Mutations in a nanobody modelled against PTS Man IIB

The starting design is a 120-residue nanobody (VHH) that the model cannot place with confidence on its target, PTS Man IIB from Bacillota. All structures and effects described here are predictions and may not reflect real binding.

Target sequence: MISHYRVDMRVVHGQTTTILKKKFPLNSIIVIDDEIAKDKQMIRLYANTVSGGIKVIVLNTERGFANLKKAEDSKLNYFIIMKTPLTMKKLIQMGYKFKGVVTIGQQFIRDDAPSYLKSVGNTEDEWEAIEYSHNHGTNIVFDPSCKFENISYEKAKTEHDKVMNS

Starting design: QVQLQESGGGLVQPGGSLRLSCAASGLTFSDYAVSWYRQAPGKERELVATTSRSGKWIQYADSVKGRFTISRDNAKNTVSLQMNSLKPEDTAVYYCNLKSRRYDGLSEYWGQGTQVTVSS

Numbering is sequential along each chain and follows no antibody scheme. Mutations are always in the nanobody, and each step is compared with the parent sequence, the best design up to that point.

The first step changes serine 100 to arginine and arginine 101 to leucine, both in CDR3. By the model's reckoning, this variant is a far stronger binder than the starting design, and it becomes the parent sequence. A defined pose appears, with Leu101 resting against target Leu86 and Glu126, while Arg100 makes no lasting contact. The nonpolar pairing of leucines may help, but neither mutation can be credited alone.

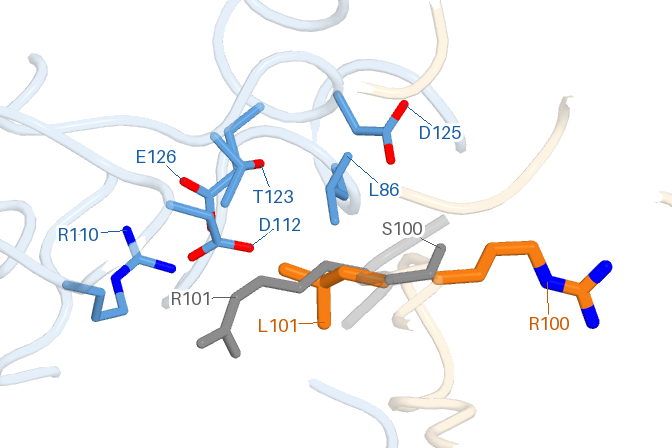
Serine 100 to arginine and arginine 101 to leucine near target Leu86 and Glu126, with old side chains gray, new ones orange and target residues blue. These views use one predicted model apiece and draw its polar contacts as dashes; the discussion ignores those that don't recur across predictions.

Applied to the parent sequence, leucine 101 to valine with tyrosine 103 to arginine is predicted to disfavor binding strongly. The model can no longer place the nanobody reliably. In the parent, Tyr103 of CDR3 lies against target Asp34, Thr61, Leu86 and Lys90. Arginine could be repelled by that lysine, and valine has less reach than leucine, so either may contribute.

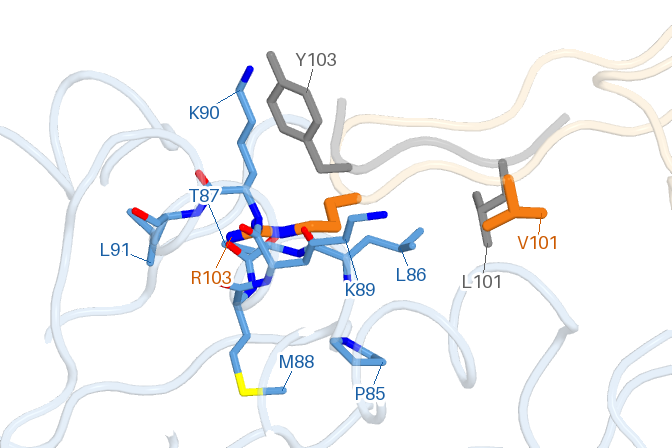
Leucine 101 to valine and tyrosine 103 to arginine, overlaid on the parent pose near target Leu86, Thr87 and Lys90.

For the aspartate 104 to asparagine variant, we would expect binding about on par with the parent's, and the parent is retained. Both side chains sit against target Asp34. Removing a negative charge beside another might seem helpful, but charge at this CDR3 position appears to matter little.

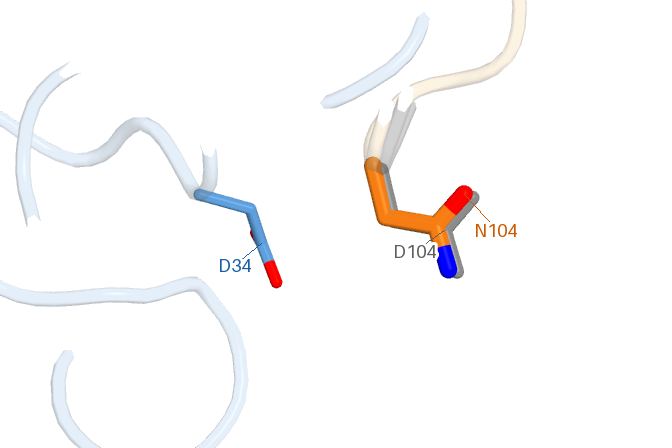
Aspartate 104 to asparagine beside target Asp34.

Against the target, serine 52 to lysine with glycine 105 to asparagine makes for a much worse predicted binder. No dependable pose remains. Ser52 in CDR2 hydrogen-bonds to target Glu124, and lysine, despite its complementary charge, may be too long for that spot. Gly105 only grazes target Glu35, although replacing it could restrict the CDR3 backbone.

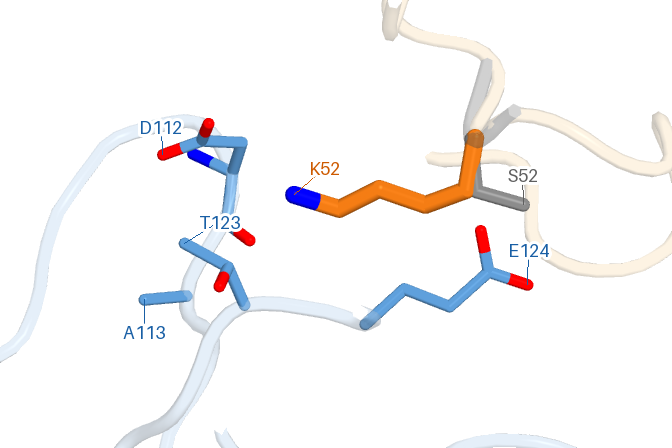
Serine 52 to lysine, overlaid on the parent pose near target Asp112, Thr123 and Glu124.

With threonine 50 to aspartate and serine 54 to threonine, both in CDR2, the model reckons binding far weaker than the parent's. The placement again becomes uncertain. Thr50 lightly touches target Asp111 and Asp112, which would probably repel an aspartate. Ser54 hydrogen-bonds to target Glu124, and threonine's extra methyl group could disturb that geometry.

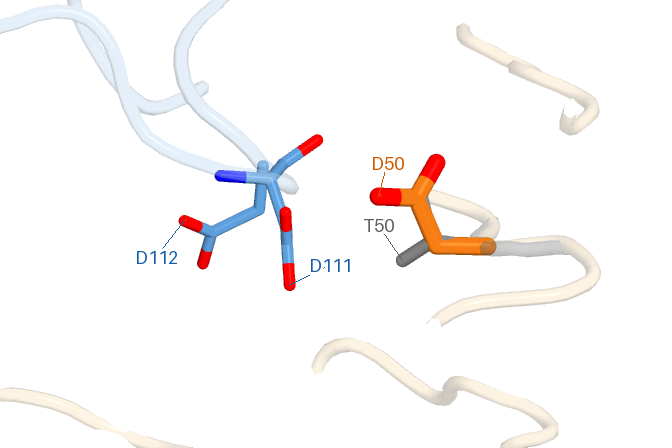
Threonine 50 to aspartate, overlaid on the parent pose near target Asp111 and Asp112.

Introducing tryptophan 57 to tyrosine together with leucine 101 to tyrosine is predicted to be roughly neutral, and the parent stays. Trp57 in CDR2 covers target Glu124, His160 and Met164, of which the smaller tyrosine keeps only Met164. Tyr101 trades target Leu86 and Glu126 for Thr123, a new contact that may offset the losses.

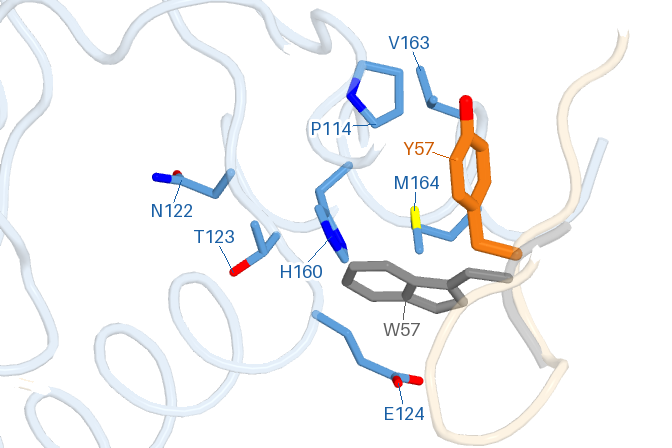
Tryptophan 57 to tyrosine near target Glu124, His160 and Met164.

When tryptophan 57 to tyrosine is paired with leucine 106 to serine, we would expect much weaker binding than the parent's. The nanobody shifts on the target. Tyr57 meets target Glu124 and His160 but misses Met164, and Leu101 comes away from target Leu86 and Glu126. Ser106 just brushes target Glu35. Leu106 has no stable target contact, so any role it plays is probably in shaping CDR3.

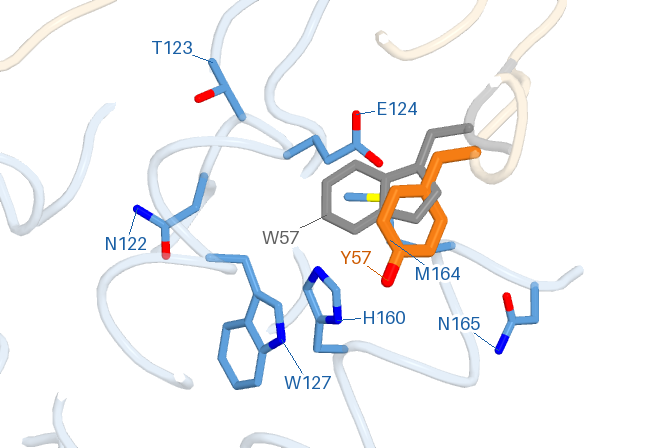
Tryptophan 57 to tyrosine near target Glu124, Trp127, His160 and Met164.

Tyrosine 103 to alanine with glycine 105 to serine makes for a far worse binder in the prediction. The model finds no settled pose. Alanine cannot span the surface from target Asp34 to Lys90 that the tyrosine ring covers, a plausible cause, though the loss of a flexible glycine may also count.

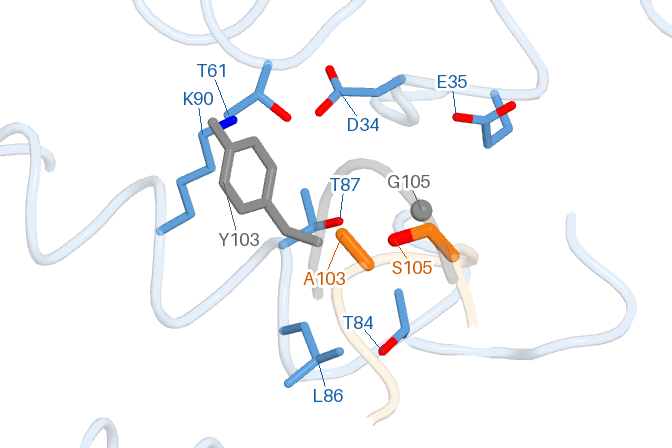
Tyrosine 103 to alanine and glycine 105 to serine near target Asp34, Glu35, Thr61, Leu86 and Lys90.

The variant carrying tyrosine 103 to lysine and aspartate 104 to serine is, by the model's estimate, a much weaker binder than the parent. It too lacks a reliable pose. Like arginine, lysine would bring positive charge toward target Lys90 and cover Leu86 poorly. The serine also alters the residue that meets target Asp34, so the cause is not isolated.

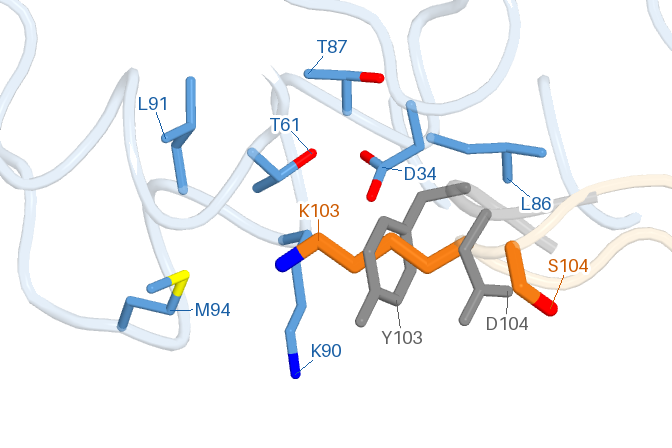
Tyrosine 103 to lysine and aspartate 104 to serine, overlaid on the parent pose near target Asp34, Leu86 and Lys90.

Applied alone, tryptophan 57 to tyrosine is predicted to disfavor binding strongly. The nanobody loses its defined placement, which suggests that the broad indole ring against target Glu124, His160 and Met164 helps anchor it. The earlier neutral result with this mutation therefore seems to depend on the accompanying Tyr101.

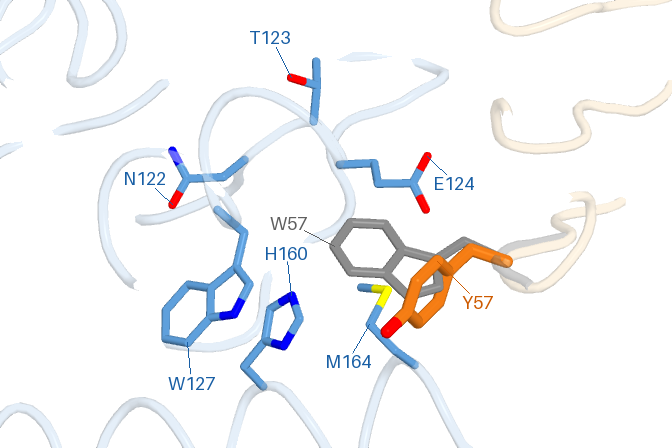
Tryptophan 57 to tyrosine, overlaid on the parent pose near target Glu124, His160 and Met164.

For arginine 102 to leucine, we would expect weaker binding than the parent's. Either side chain at this CDR3 position only skims target Leu86, so the added hydrophobicity brings no new packing. Neighboring Leu101 loses its contact with target Glu126, hinting at an indirect effect through the loop.

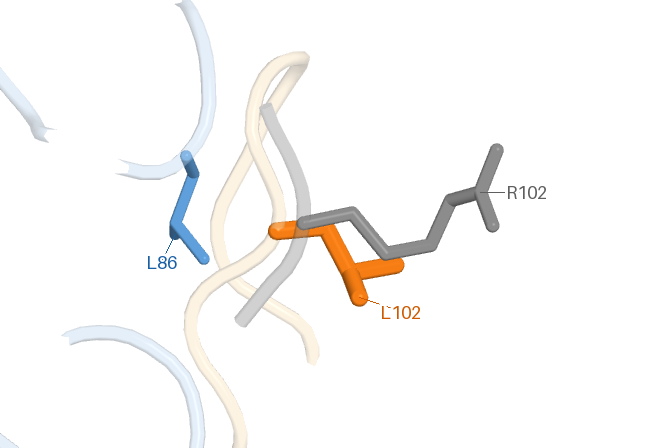
Arginine 102 to leucine beside target Leu86.

Serine 54 to arginine with tyrosine 103 to tryptophan makes for a much worse modelled binder. Arg54 forms a salt bridge with target Glu128 but gives up the serine's hydrogen bond to Glu124. Trp103 keeps target Thr61, Leu86 and Lys90 and loses Asp34. The new ion pair evidently does not make up for what the larger side chains disturb.

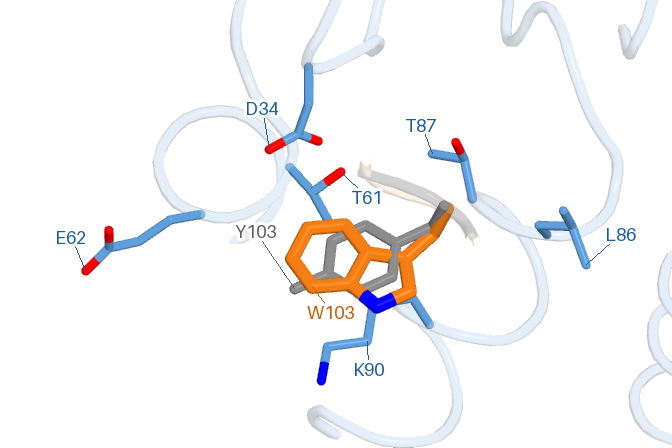
Tyrosine 103 to tryptophan near target Asp34, Thr61, Leu86 and Lys90.

By the model's reckoning, the arginine 53 to lysine variant is a stronger binder, and it becomes the parent sequence. This CDR2 residue faces an acidic helix of the target. Lysine preserves the backbone hydrogen bond to Glu124, the packing on Asp125 and the salt bridges with Asp125 and Glu128, but drops arginine's salt bridge with Glu124. Positive charge suits the patch, although the contacts do not explain the preference for lysine.

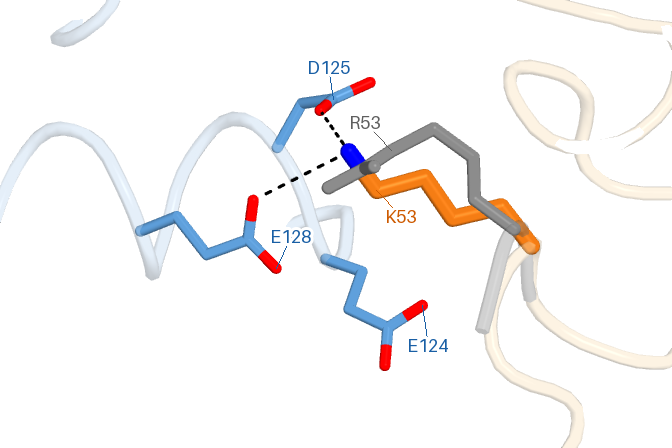
Arginine 53 to lysine near target Glu124, Asp125 and Glu128.

Applied to this new parent, valine 34 to alanine with leucine 101 to arginine is predicted to favor binding, and both are carried forward. Position 34 in CDR1 has no persistent target contact either way. Arg101, restoring the starting residue, leaves target Leu86 to lie against Thr123 and Asp112, forming a salt bridge with the latter. Nanobody Lys99 also reaches Asp112 as Thr50 withdraws from it. The ion pair may outweigh the nearby like charge of target Arg110, but an indirect contribution from Ala34 cannot be excluded.

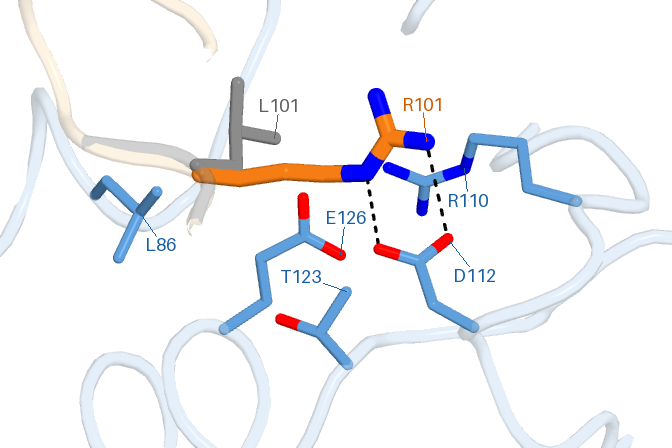
Leucine 101 to arginine near target Leu86, Arg110, Asp112 and Thr123.

For serine 54 to aspartate with arginine 102 to serine, we would expect far weaker binding than the parent's. Asp54 replaces hydrogen bonds to target Glu124 with a negative charge beside it. Around it, Ser52 loses its hydrogen bond to Glu124, Lys53 its packing on target Asp125, and Trp57 its contact with target Asp112, although Arg101 gains a backbone hydrogen bond to Asp125. Ser102, like the arginine, hardly meets target Leu86. Repulsion at position 54 is the likelier cause.

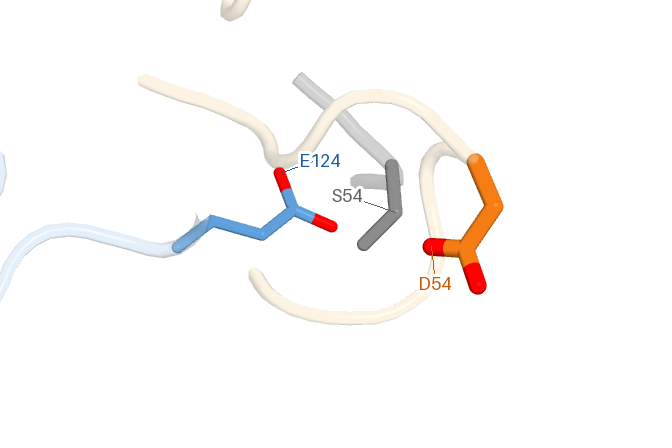
Serine 54 to aspartate beside target Glu124.

Against the target, arginine 102 to leucine with tyrosine 103 to isoleucine leaves predicted binding essentially unchanged, and the parent is kept. Leu102 remains peripheral. Ile103 holds target Leu86 and Lys90, exchanging Asp34 and Thr61 for Thr87. Nanobody Asp104 gains a salt bridge with target Lys38, while Arg101 packs against target Arg110 instead of Asp112. A branched hydrophobic residue can apparently stand in for the ring, at least in this combination.

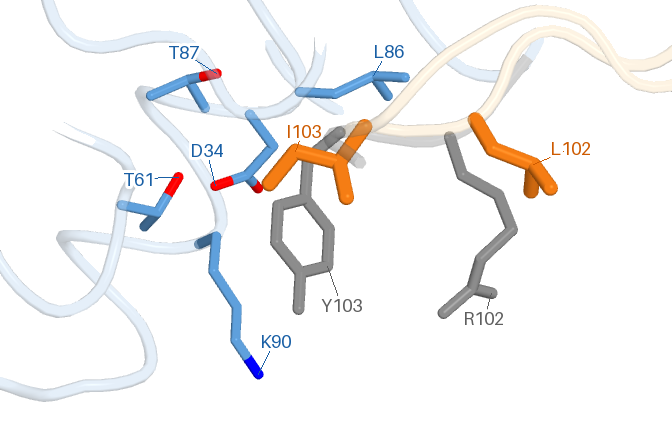
Arginine 102 to leucine and tyrosine 103 to isoleucine near target Thr61, Leu86, Thr87 and Lys90.

The model rates tryptophan 57 to tyrosine with arginine 101 to proline as a weaker binder than the parent. Tyr57 retains target Pro114 and Met164 but loses Asp112. Pro101 lies against target Leu86, Thr123 and Asp125 and cannot form arginine's salt bridge, and Lys99 also leaves Asp112. Disengagement from that aspartate may underlie the decline.

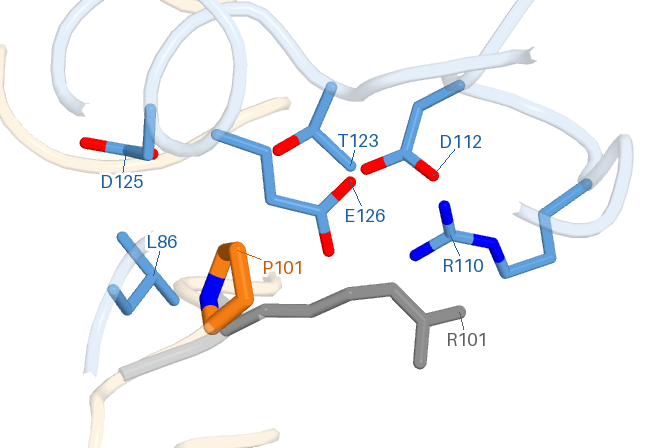
Arginine 101 to proline near target Leu86, Asp112, Thr123 and Asp125.

The best design overall is the remaining parent sequence, which differs from the start by valine 34 to alanine, arginine 53 to lysine and serine 100 to arginine. It has a confidently modelled interface and is predicted to bind far better than the starting design. Because Arg101 is present in both, the net gain rests on these substitutions, of which only Lys53 steadily touches the target.

Final design: QVQLQESGGGLVQPGGSLRLSCAASGLTFSDYAASWYRQAPGKERELVATTSKSGKWIQYADSVKGRFTISRDNAKNTVSLQMNSLKPEDTAVYYCNLKRRRYDGLSEYWGQGTQVTVSS

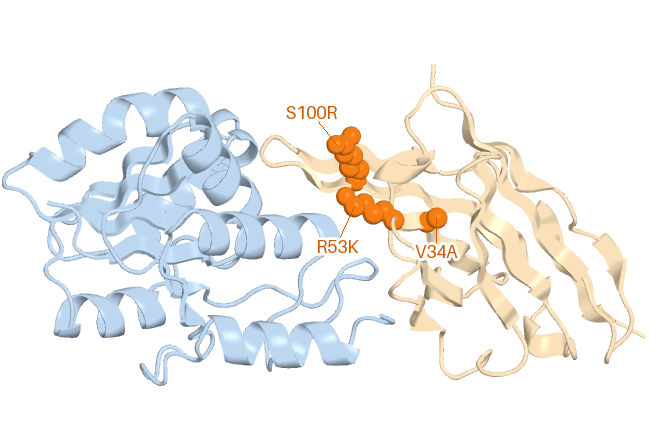
The final complex, with the target pale blue, the nanobody pale orange and side chains that differ from the start as orange spheres.

Against this target, the predictions favor a CDR2 that complements the acidic helix bearing Glu124, Asp125 and Glu128. That means small hydrogen-bonding serines at nanobody positions 52 and 54, and a positive residue, preferably lysine, at 53. Tryptophan is favored at 57, covering target Asp112, Pro114 and Met164, with Lys56 also against Met164. The target's acidic loop is met by framework Tyr37 and Leu47 at Asp111, and by Lys99 and Arg101 at Asp112, though other residues can serve at 101. Position 103 appears to need a sizeable uncharged side chain against target Leu86 and Lys90, either tyrosine or, in one combination, isoleucine. Position 104 accepts aspartate or asparagine.

The predictions argue against tyrosine alone at 57 and leucine alone at 102. On the less direct evidence of paired mutations, they also disfavor acidic residues at 50 or 54, larger residues at 52 or 54, replacement of Gly105, and alanine, tryptophan or a positive charge at 103.